The target is a DUF4390 domain-containing protein from Ignavibacteria.

Target sequence: MDKNMLAVSIFPVEVNGSIKDPLESARELDIITDKSFYDLVDEFKIKLSVKNNLLRDVKIINDNCRMPVFILEKKIDEYWERVYLSDNFGIPVRSISQTEVVSGGSYDFEINIYSSEILDDDINGYYRLRFNLIDKESSKRLPEKYLYSNVFNIGGGL

Starting nanobody, numbered sequentially along the chain: QVQLVESGGGLVQAGASLRLSCAASGSISDVLIYSIGWYRQAPGKQRELVAAIHIKKRTPNYADSVKGRFTISRDRAKNMVYLQMNSLKPEDTAVYYCNFKIKRGSTTENSWGQGTQVTVSS

This is the structural model for those sequences.
């Protein structure tokens, strides 16, 4: 990581009497889906890339099959509603694996979502994915803004 | 674990209103809450559903005996669930319980509060 990361991204600054995270104006860790639009099918696959431009190593929390655990959220009016939970998310298990994404590195993976398991009678809409990422050194969960993918659409012909 | 604490019960006269509150706390960030509801139990009777929100259906479900008088709602920012009870009748006298139905991984659980007493005098 060059001086842009160090000067901007990792230290809060005070603005108008409040602390502002320097990362607020630029995303230094991104979780990106391969498409912004997915056709509605019985089982759809989403390819993702975690790109770590932070000055620190991070880890992705996986299930027992080395697949990142996730929550699918649907945009409902002004809020995000949880509508799908990957297996083992939120269950403390002794053998949960982790994937390291070093500073400046990236990690590509694919998830499957079964449309029949989405908790909404109308699956069409806008979605985001939430993953469980931690800082390698401290083992603390990353700030909320780094836990989400881009917004994408699932549409069957609306 | 998710903990639920009810409040807002009391003794009121028929025709009055009460608002019950349910505060949720604990490990909420790691679970999926798919149903939020209020149940009640009168002396000598089984616990019965009063009102529920199931996230799949979007619209609340009400017992016939309370339709038009009671309204369930939630404040997602405060992790609060409410039951607005209008036009109360002596038949509404019961202990009222808040309930969350929770998915954790592949398992499901019910979380219940301790209950809050509502007594409606004629």
């Amino acid at each position: 990581m060059d001086k842009n990361m160090l000067a901007v991204s990792i230290f809060p600054v005070e603005v108008n009497g409040s602390i502002k995270d320097p990362l607020e104006s630029a995303r230094e860790l991104d979780i990106i889906t391969d498409k912004s639009f997915y056709d509605l099918v019985d089982e759809f696959k989403i390819k993702l890339s975690v790109k770590n431009n932070l000055l620190r190593d991070v880890k992705i929390i996986n299930d027992n099959c080395r697949m990142p655990v996730f929550i699918l959220e649907k945009k409902i009016d002004e809020y995000w509603e949880r509508v799908y939970l990957s297996d083992n998310f939120g269950i403390p298990v002794r053998s949960i694996s982790q994937t390291e994404v070093v500073s400046g590195g990236s990690y590509d993976f694919e998830i499957n979502i079964y449309s029949s398991e989405i908790l909404d009678d109308d699956i069409n809409g806008y979605y985001r994915l939430r993953f469980n990422l931690i800082d390698k050194e401290s083992s603390k969960r990353l700030p909320e803004k780094y836990l989400y993918s881009n917004v994408f659409n699932i549409g069957g012909g609306l | 674990q998710v903990q639920l604490v009810e409040s807002g019960g009391g003794l009121v006269q028929a025709g009055a209103s009460l608002r019950l509150s349910c505060a949720a706390s604990g490990s909420i960030s790691d679970v999926l809450i798919y149903s939020i509801g209020w149940y009640r139990q009168a002396p000598g009777k089984q616990r019965e559903l009063v009102a529920a929100i199931h996230i799949k259906k979007r619209t609340p479900n009400y017992a016939d005996s309370v339709k038009g008088r009671f309204t369930i709602s939630r404040d997602r920012a405060k992790n609060m669930v409410y039951l607005q009870m209008n036009s109360l009748k002596p038949e509404d006298t019961a202990v009222y319980y808040c309930n969350f139905k929770i998915k954790r991984g592949s398992t499901t659980e019910n979380s219940w509060g301790q209950g809050t007493q509502v007594t409606v005098s004629s």

All structures and binding outcomes here are computational estimates, and none has been measured.

## Round 1: Ser29Ala/Leu32Glu

What does Ser29Ala/Leu32Glu do to the nanobody's CDR1 loop? Ser29 makes a backbone hydrogen bond to target Arg82, while Leu32 nestles against target Arg82, Val83, Tyr84, Leu85 and Leu119.

The predicted effect is strongly negative, and no reliable complex emerges. Burying a charge in that largely hydrophobic patch is the likelier problem, though neither mutation is tested alone.

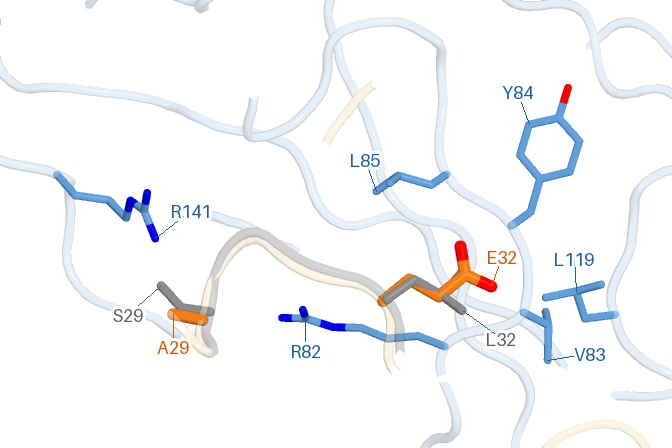
Ser29Ala/Leu32Glu laid onto the earlier pose near target Arg82, Val83 and Leu119, with old side chains gray, new ones orange and target residues blue. Throughout, dashed lines are the polar contacts of just the one model drawn; some don't hold up in repeat predictions, and the text doesn't count them.

## Round 2: Ile55Arg

In CDR2, Ile55 rests against target Glu81 and Leu119. Does Ile55Arg suit these neighbors?

Computed binding goes down, and the pose becomes uncertain. Despite the nearby acid, this spot may prefer a nonpolar side chain.

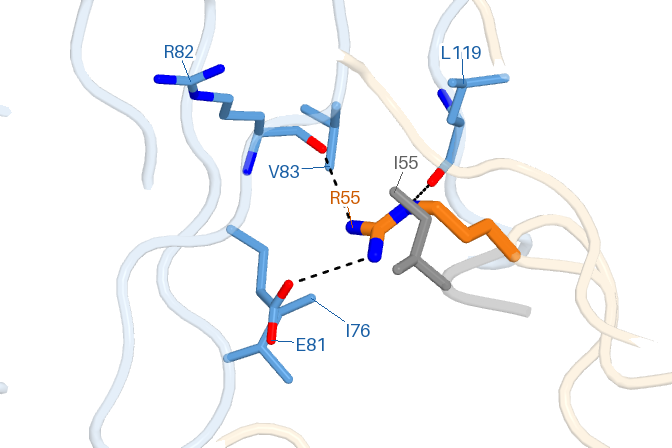
Ile55Arg with target Glu81 and Leu119.

## Round 3: Ile55Leu

What about Ile55Leu, which moves a branch in the side chain touching target Glu81 and Leu119?

It is predicted to boost binding greatly and becomes the reference, the design that new mutations build on and are compared with. Leu55 lies against target Leu119, now joined by binder Tyr34. Binder Lys56 gains hydrogen bonds to the target backbone at Ile118 and Asp121, although binder Asp30 loses its salt bridge to target Arg141. Branching farther from the backbone may let CDR2 settle more snugly.

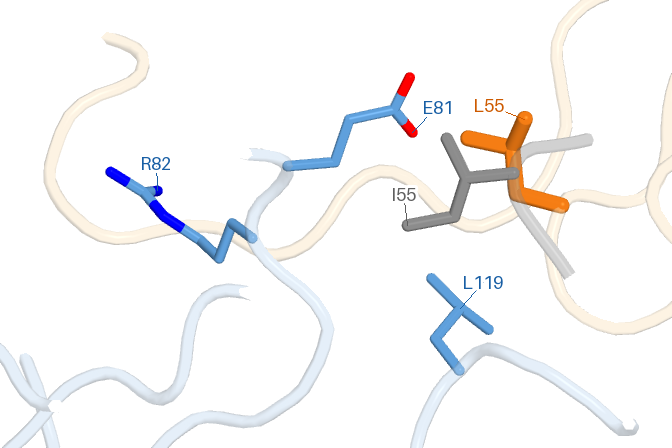
Ile55Leu beside target Glu81, Arg82 and Leu119.

## Round 4: Ile33Arg/Lys57Gly

Binder Ile33 only grazes target Leu119, as binder Lys57 does target Asp121. How does Ile33Arg/Lys57Gly fare?

The pair is predicted to be highly damaging, leaving no dependable pose. Such faint contacts do not explain this; perhaps one or both residues support loop shape.

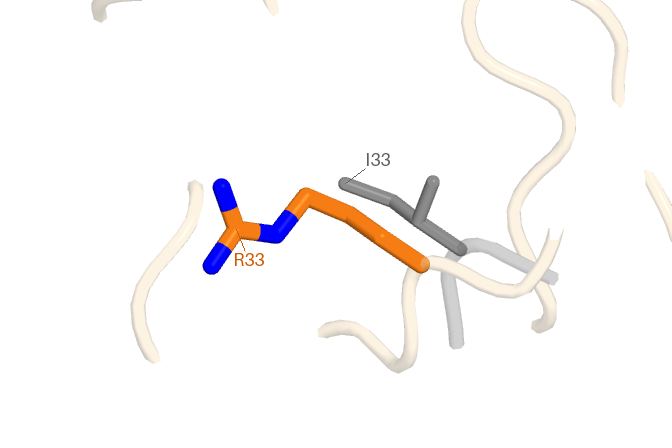
Ile33Arg, with no target residue near enough to draw.

## Round 5: Ser29Glu/Tyr34Leu

What happens with Ser29Glu/Tyr34Leu? The serine bonds through its backbone to target Arg82, and the tyrosine leans on target Leu119.

Computed binding goes up, so both mutations enter the reference. Glu29 and Leu34 keep the same contacts, leaving the gain unexplained. An acid may suit nearby target Arg82 and Arg130, or leucine may fit better against Leu119.

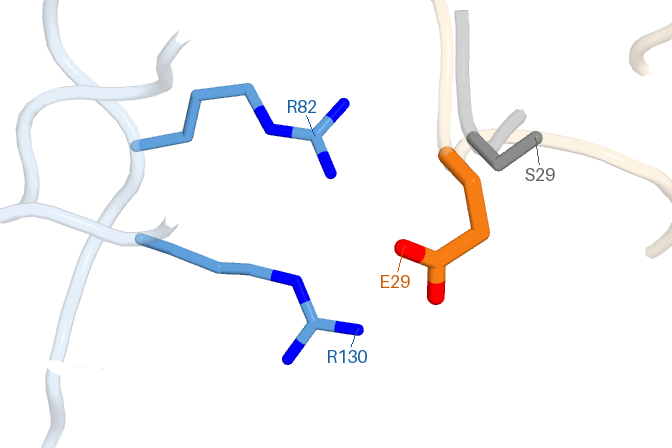
Ser29Glu near target Arg82 and Arg130.

## Round 6: Glu29Asp/Leu55Ala

Glu29Asp/Leu55Ala shortens a residue backbone-bonded to target Arg82 and another touching target Leu119. Does length matter?

The predicted effect is negative. Both contacts persist, but salt bridges vanish between binder Lys56 and target Asp121, and between binder Arg58 and target Glu81. Alanine may be too small to brace CDR2, though Asp29 could contribute.

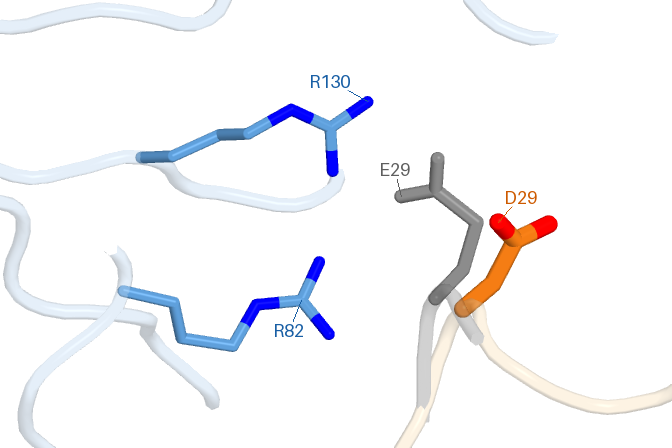
Glu29Asp near target Arg82 and Arg130.

## Round 7: Val31Glu/Lys56Gln/Arg58Lys

How does the interface respond to Val31Glu/Lys56Gln/Arg58Lys? Val31 has a backbone hydrogen bond to target Arg82. Lys56 forms a salt bridge with target Asp121, and Arg58 pairs with target Glu81 and Asp120.

Computed binding falls sharply, with no convincing pose. Removing a positive charge and adding a negative one plausibly weakens attraction to this acidic surface.

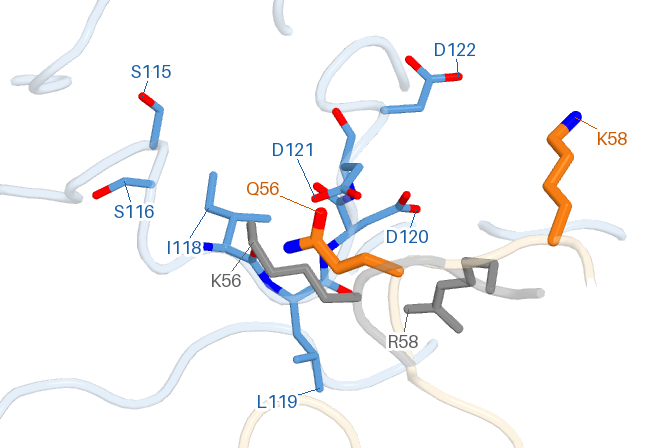
Lys56Gln/Arg58Lys laid onto the earlier pose by target Asp120, Asp121 and Asp122.

## Round 8: Ile28Glu/Leu32Arg/Gly105Asn

What follows from Ile28Glu/Leu32Arg/Gly105Asn? Ile28 bonds through its backbone to target Arg82, Leu32 occupies the hydrophobic patch, and Gly105 in CDR3 brushes target Phe89 and Ile91.

The trio is predicted to be severely deleterious, and the binder cannot be placed reliably. A charge at position 32 is again a suspect, although it is not isolated.

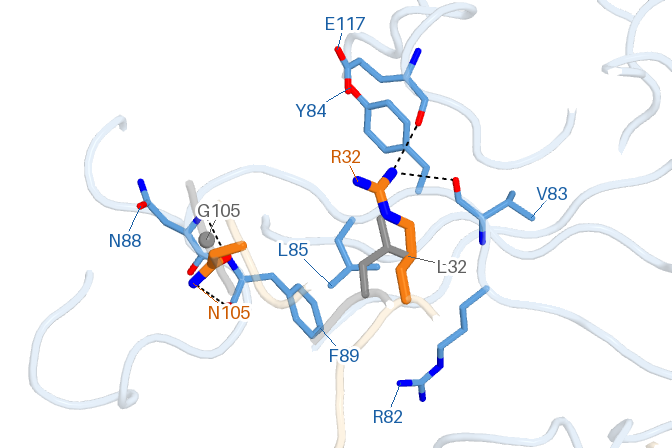
Leu32Arg/Gly105Asn with target Val83, Leu85 and Phe89.

## Round 9: Val31Tyr/Lys56Ile/Arg58Asn

Val31Tyr/Lys56Ile/Arg58Asn revisits the valine bonded to target Arg82 and the basic pair facing target Glu81, Asp120 and Asp121. How do uncharged replacements do?

They are predicted to diminish binding greatly. In a shifted pose, Tyr31 keeps the backbone bond, but Ile56 merely touches target Asp120 and Asn58 hardly reaches the target. The missing salt bridges are the probable cause.

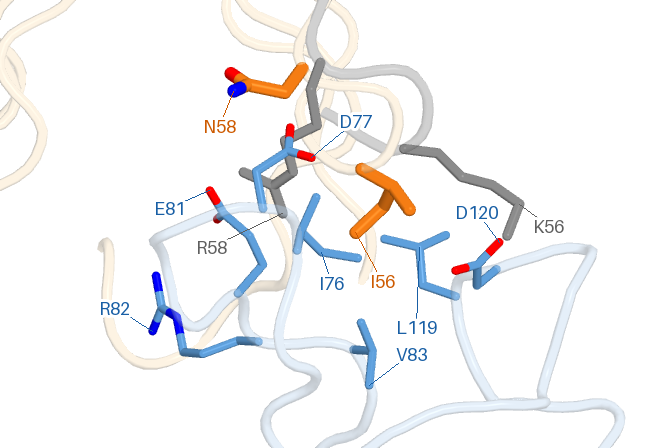
Lys56Ile/Arg58Asn near target Ile76, Glu81 and Asp120, with the old binder laid onto the new pose.

## Round 10: Asp30Tyr/Pro60Thr

Binder Asp30 sits against target Phe89, while binder Pro60 has no consistent contact. What does Asp30Tyr/Pro60Thr bring?

It is predicted to be neutral, and the reference stands. Tyr30 covers target Phe89 and Gly90, but the pose moves, parting binder Leu55 from target Leu119 and breaking binder Lys56's bond to target Ile118. Gains and losses may cancel.

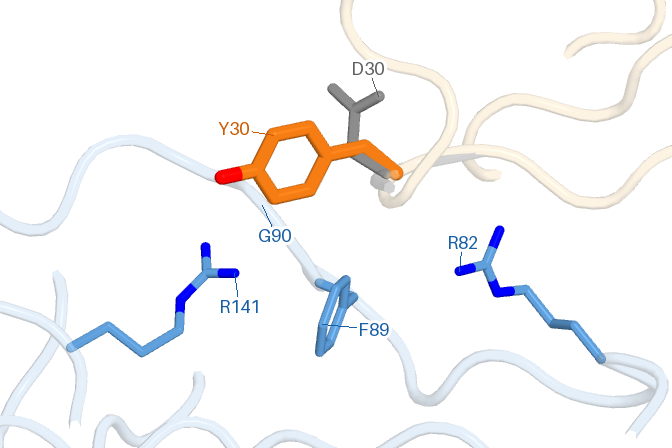
Asp30Tyr beside target Phe89, Gly90 and Arg141.

## Round 11: Arg58Tyr

Binder Arg58 pairs with target Glu81 and Asp120 and hydrogen-bonds to the backbone of target Leu119. What does Arg58Tyr do on its own?

The predicted effect is strongly negative, and no trustworthy pose remains. Tyrosine offers bulk and a hydroxyl but cannot form salt bridges, suggesting that arginine's charge and reach matter here.

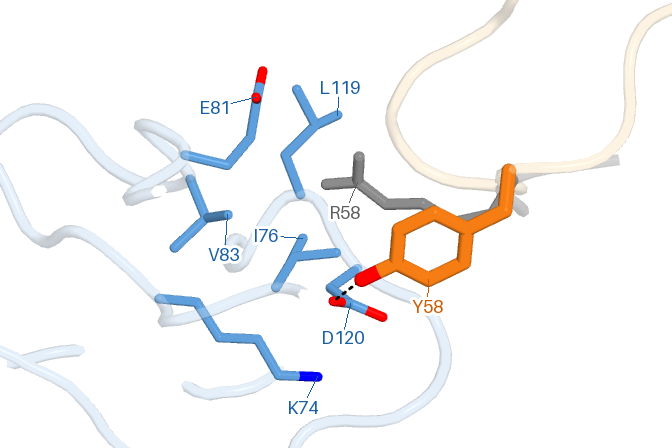
Arg58Tyr with target Glu81, Leu119 and Asp120.

## Round 12: Lys57Arg/Gly105Asn

How does Lys57Arg/Gly105Asn play out? The lysine just skims target Asp121, and the glycine skims target Phe89 and Ile91.

The pair is predicted to be tolerated, with no real gain, and is not kept. Both new residues stay peripheral, which probably explains the indifference. This also points toward Ile28Glu or Leu32Arg as the trouble in round 8.

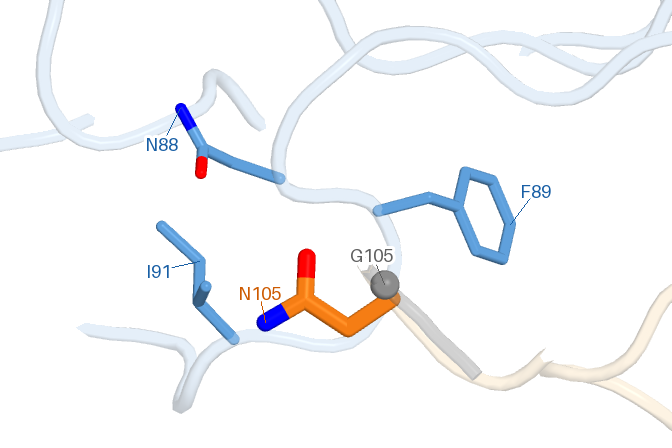
Gly105Asn near target Asn88, Phe89 and Ile91.

## Round 13: Leu55Asn

What if Leu55Asn swaps the leucine against target Leu119 for a polar residue of similar size?

Computed binding goes down. Asn55 still touches Leu119, but an amide is presumably a poorer partner for that hydrocarbon side chain.

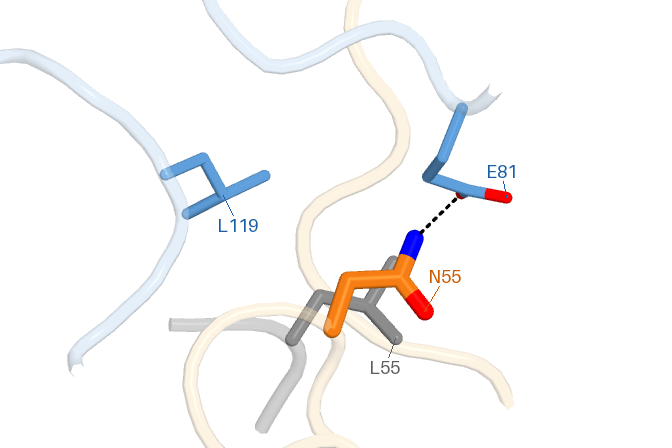
Leu55Asn beside target Glu81 and Leu119.

## Round 14: Leu34Tyr/Leu55Ser

Binder Leu34 and Leu55 both press against target Leu119. Where does Leu34Tyr/Leu55Ser lead?

The combination is predicted to be very damaging. Both replacements scarcely reach Leu119, the pose shifts, and binder Arg58 loses its salt bridge to target Glu81. Hydrophobic packing here seems to help position the neighboring charges.

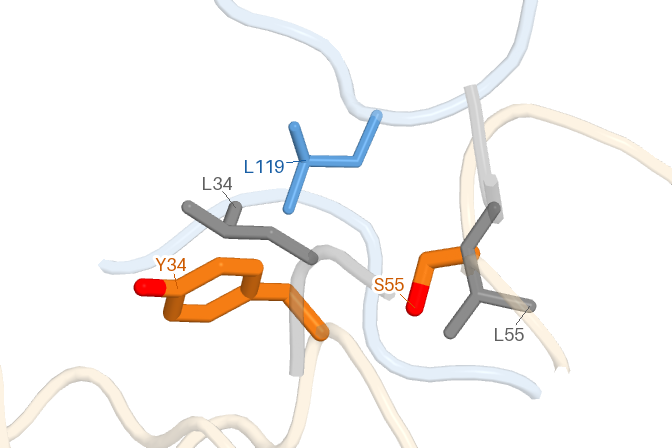
Leu34Tyr/Leu55Ser around target Leu119.

## Round 15: Asp30Tyr/Val31Tyr/Pro60Thr

What comes of Asp30Tyr/Val31Tyr/Pro60Thr? Asp30 touches target Phe89, Val31 bonds through its backbone to target Arg82, and Pro60 has no lasting contact.

The set is predicted to be beneficial and becomes the reference. Tyr30 covers target Phe89 and Gly90, and Tyr31 keeps the backbone bond. As the pose shifts, binder Leu32 regains target Tyr84, and binder Leu55 moves from target Leu119 to Glu81. Only Val31Tyr separates this from round 10, so it makes the difference in this background, perhaps by reseating CDR1.

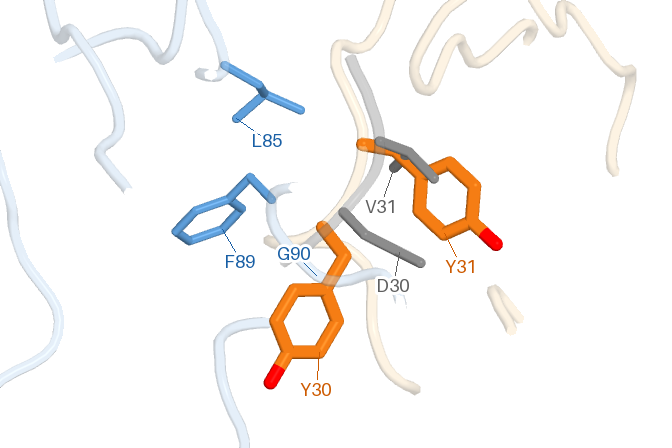
Asp30Tyr/Val31Tyr near target Leu85, Phe89 and Gly90, with the old binder laid onto the new pose.

## Round 16: Glu29Asp/Tyr30Asp/Leu55Ser

How does Glu29Asp/Tyr30Asp/Leu55Ser compare? Glu29 now forms salt bridges with target Arg130 and Arg141, Tyr30 lies over target Phe89 and Gly90, and Leu55 meets target Glu81.

Computed binding drops steeply, and the pose is unresolved. Shorter side chains may sacrifice both reach and packing, but their effects cannot be separated.

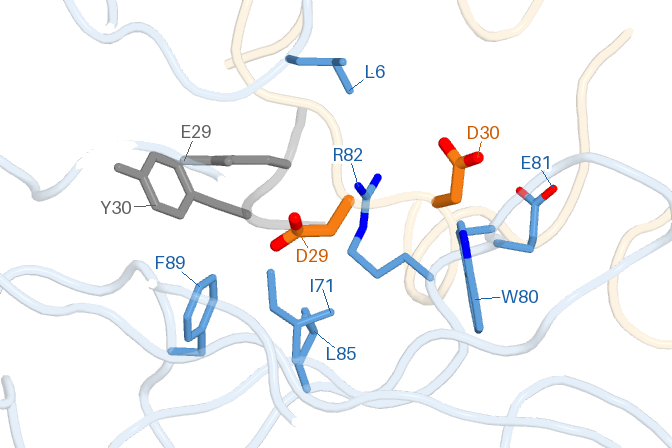
Glu29Asp/Tyr30Asp laid onto the earlier pose near target Arg82, Leu85 and Phe89.

## Round 17: Tyr31Leu/Leu32Glu/Ile33Gly

And Tyr31Leu/Leu32Glu/Ile33Gly? Tyr31 is backbone-bonded to target Arg82, Leu32 lies along target Arg82 through Leu85, and Ile33 lightly contacts target Arg82 and Leu119.

This is predicted to be strongly deleterious, with no credible complex. Glutamate probably suits the patch poorly, as in round 1, and glycine may also loosen the loop.

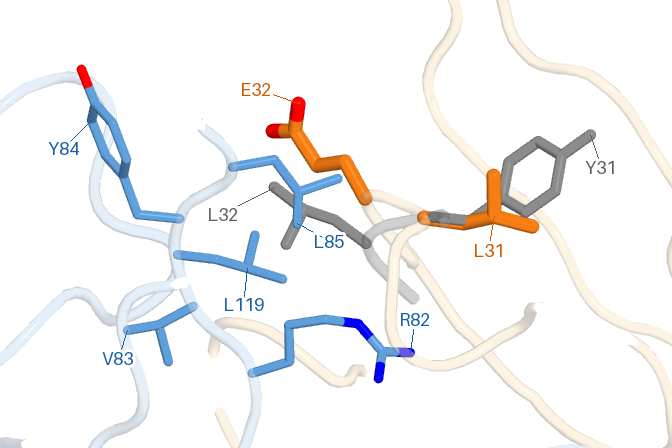
Tyr31Leu/Leu32Glu laid onto the earlier pose along target Arg82 through Leu85.

## Round 18: Leu32Trp/Leu34Ile

Leu32Trp/Leu34Ile keeps both positions hydrophobic, the first against target Arg82 through Leu85 and the second against target Leu119. How do the new shapes fit?

They are predicted to diminish binding sharply, and no clear pose emerges. Tryptophan may be too bulky, though isoleucine's different branching could also hurt.

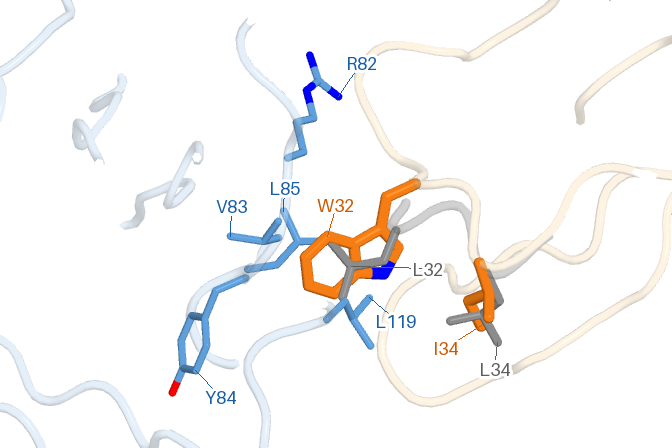
Leu32Trp/Leu34Ile with target Val83, Tyr84, Leu85 and Leu119.

## What this target wants

The best design is the round 15 reference, carrying Ser29Glu/Asp30Tyr/Val31Tyr/Tyr34Leu/Ile55Leu/Pro60Thr. Its interface is confidently modelled, and its predicted binding is far better than the starting nanobody's.

Final sequence: QVQLVESGGGLVQAGASLRLSCAASGSIEYYLILSIGWYRQAPGKQRELVAAIHLKKRTTNYADSVKGRFTISRDRAKNMVYLQMNSLKPEDTAVYYCNFKIKRGSTTENSWGQGTQVTVSS

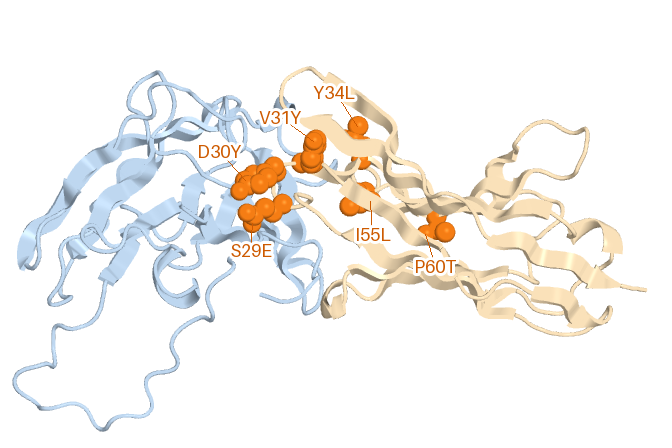
The final complex, with the target pale blue, the binder pale orange and side chains that differ from the start as orange spheres.

In CDR1, the predictions favor leucine at 32 against the target's Arg82 to Leu85 strand, with backbone hydrogen bonds from binder positions 28 and 31 to target Arg82. The favored loop also has Glu29 facing target Arg130 and Arg141, Leu34 on target Leu119, and tyrosines at 30 and 31, the first covering target Phe89. These four arrived in combinations and may depend on their context.

In CDR2, the predictions favor leucine at 55, then Lys56 and Arg58 facing the target's acidic Asp120 to Asp122 loop. Framework Arg74 and Arg76 pair with target Glu81, and CDR3 Arg104 rests on target Ile91, though none of these was varied.

The predictions argue against charged or very bulky residues at 32, small or polar ones at 55, and removing the positive charges at 56 and 58. Single mutations support this advice only at 55 and 58; the rest is inferred from grouped changes.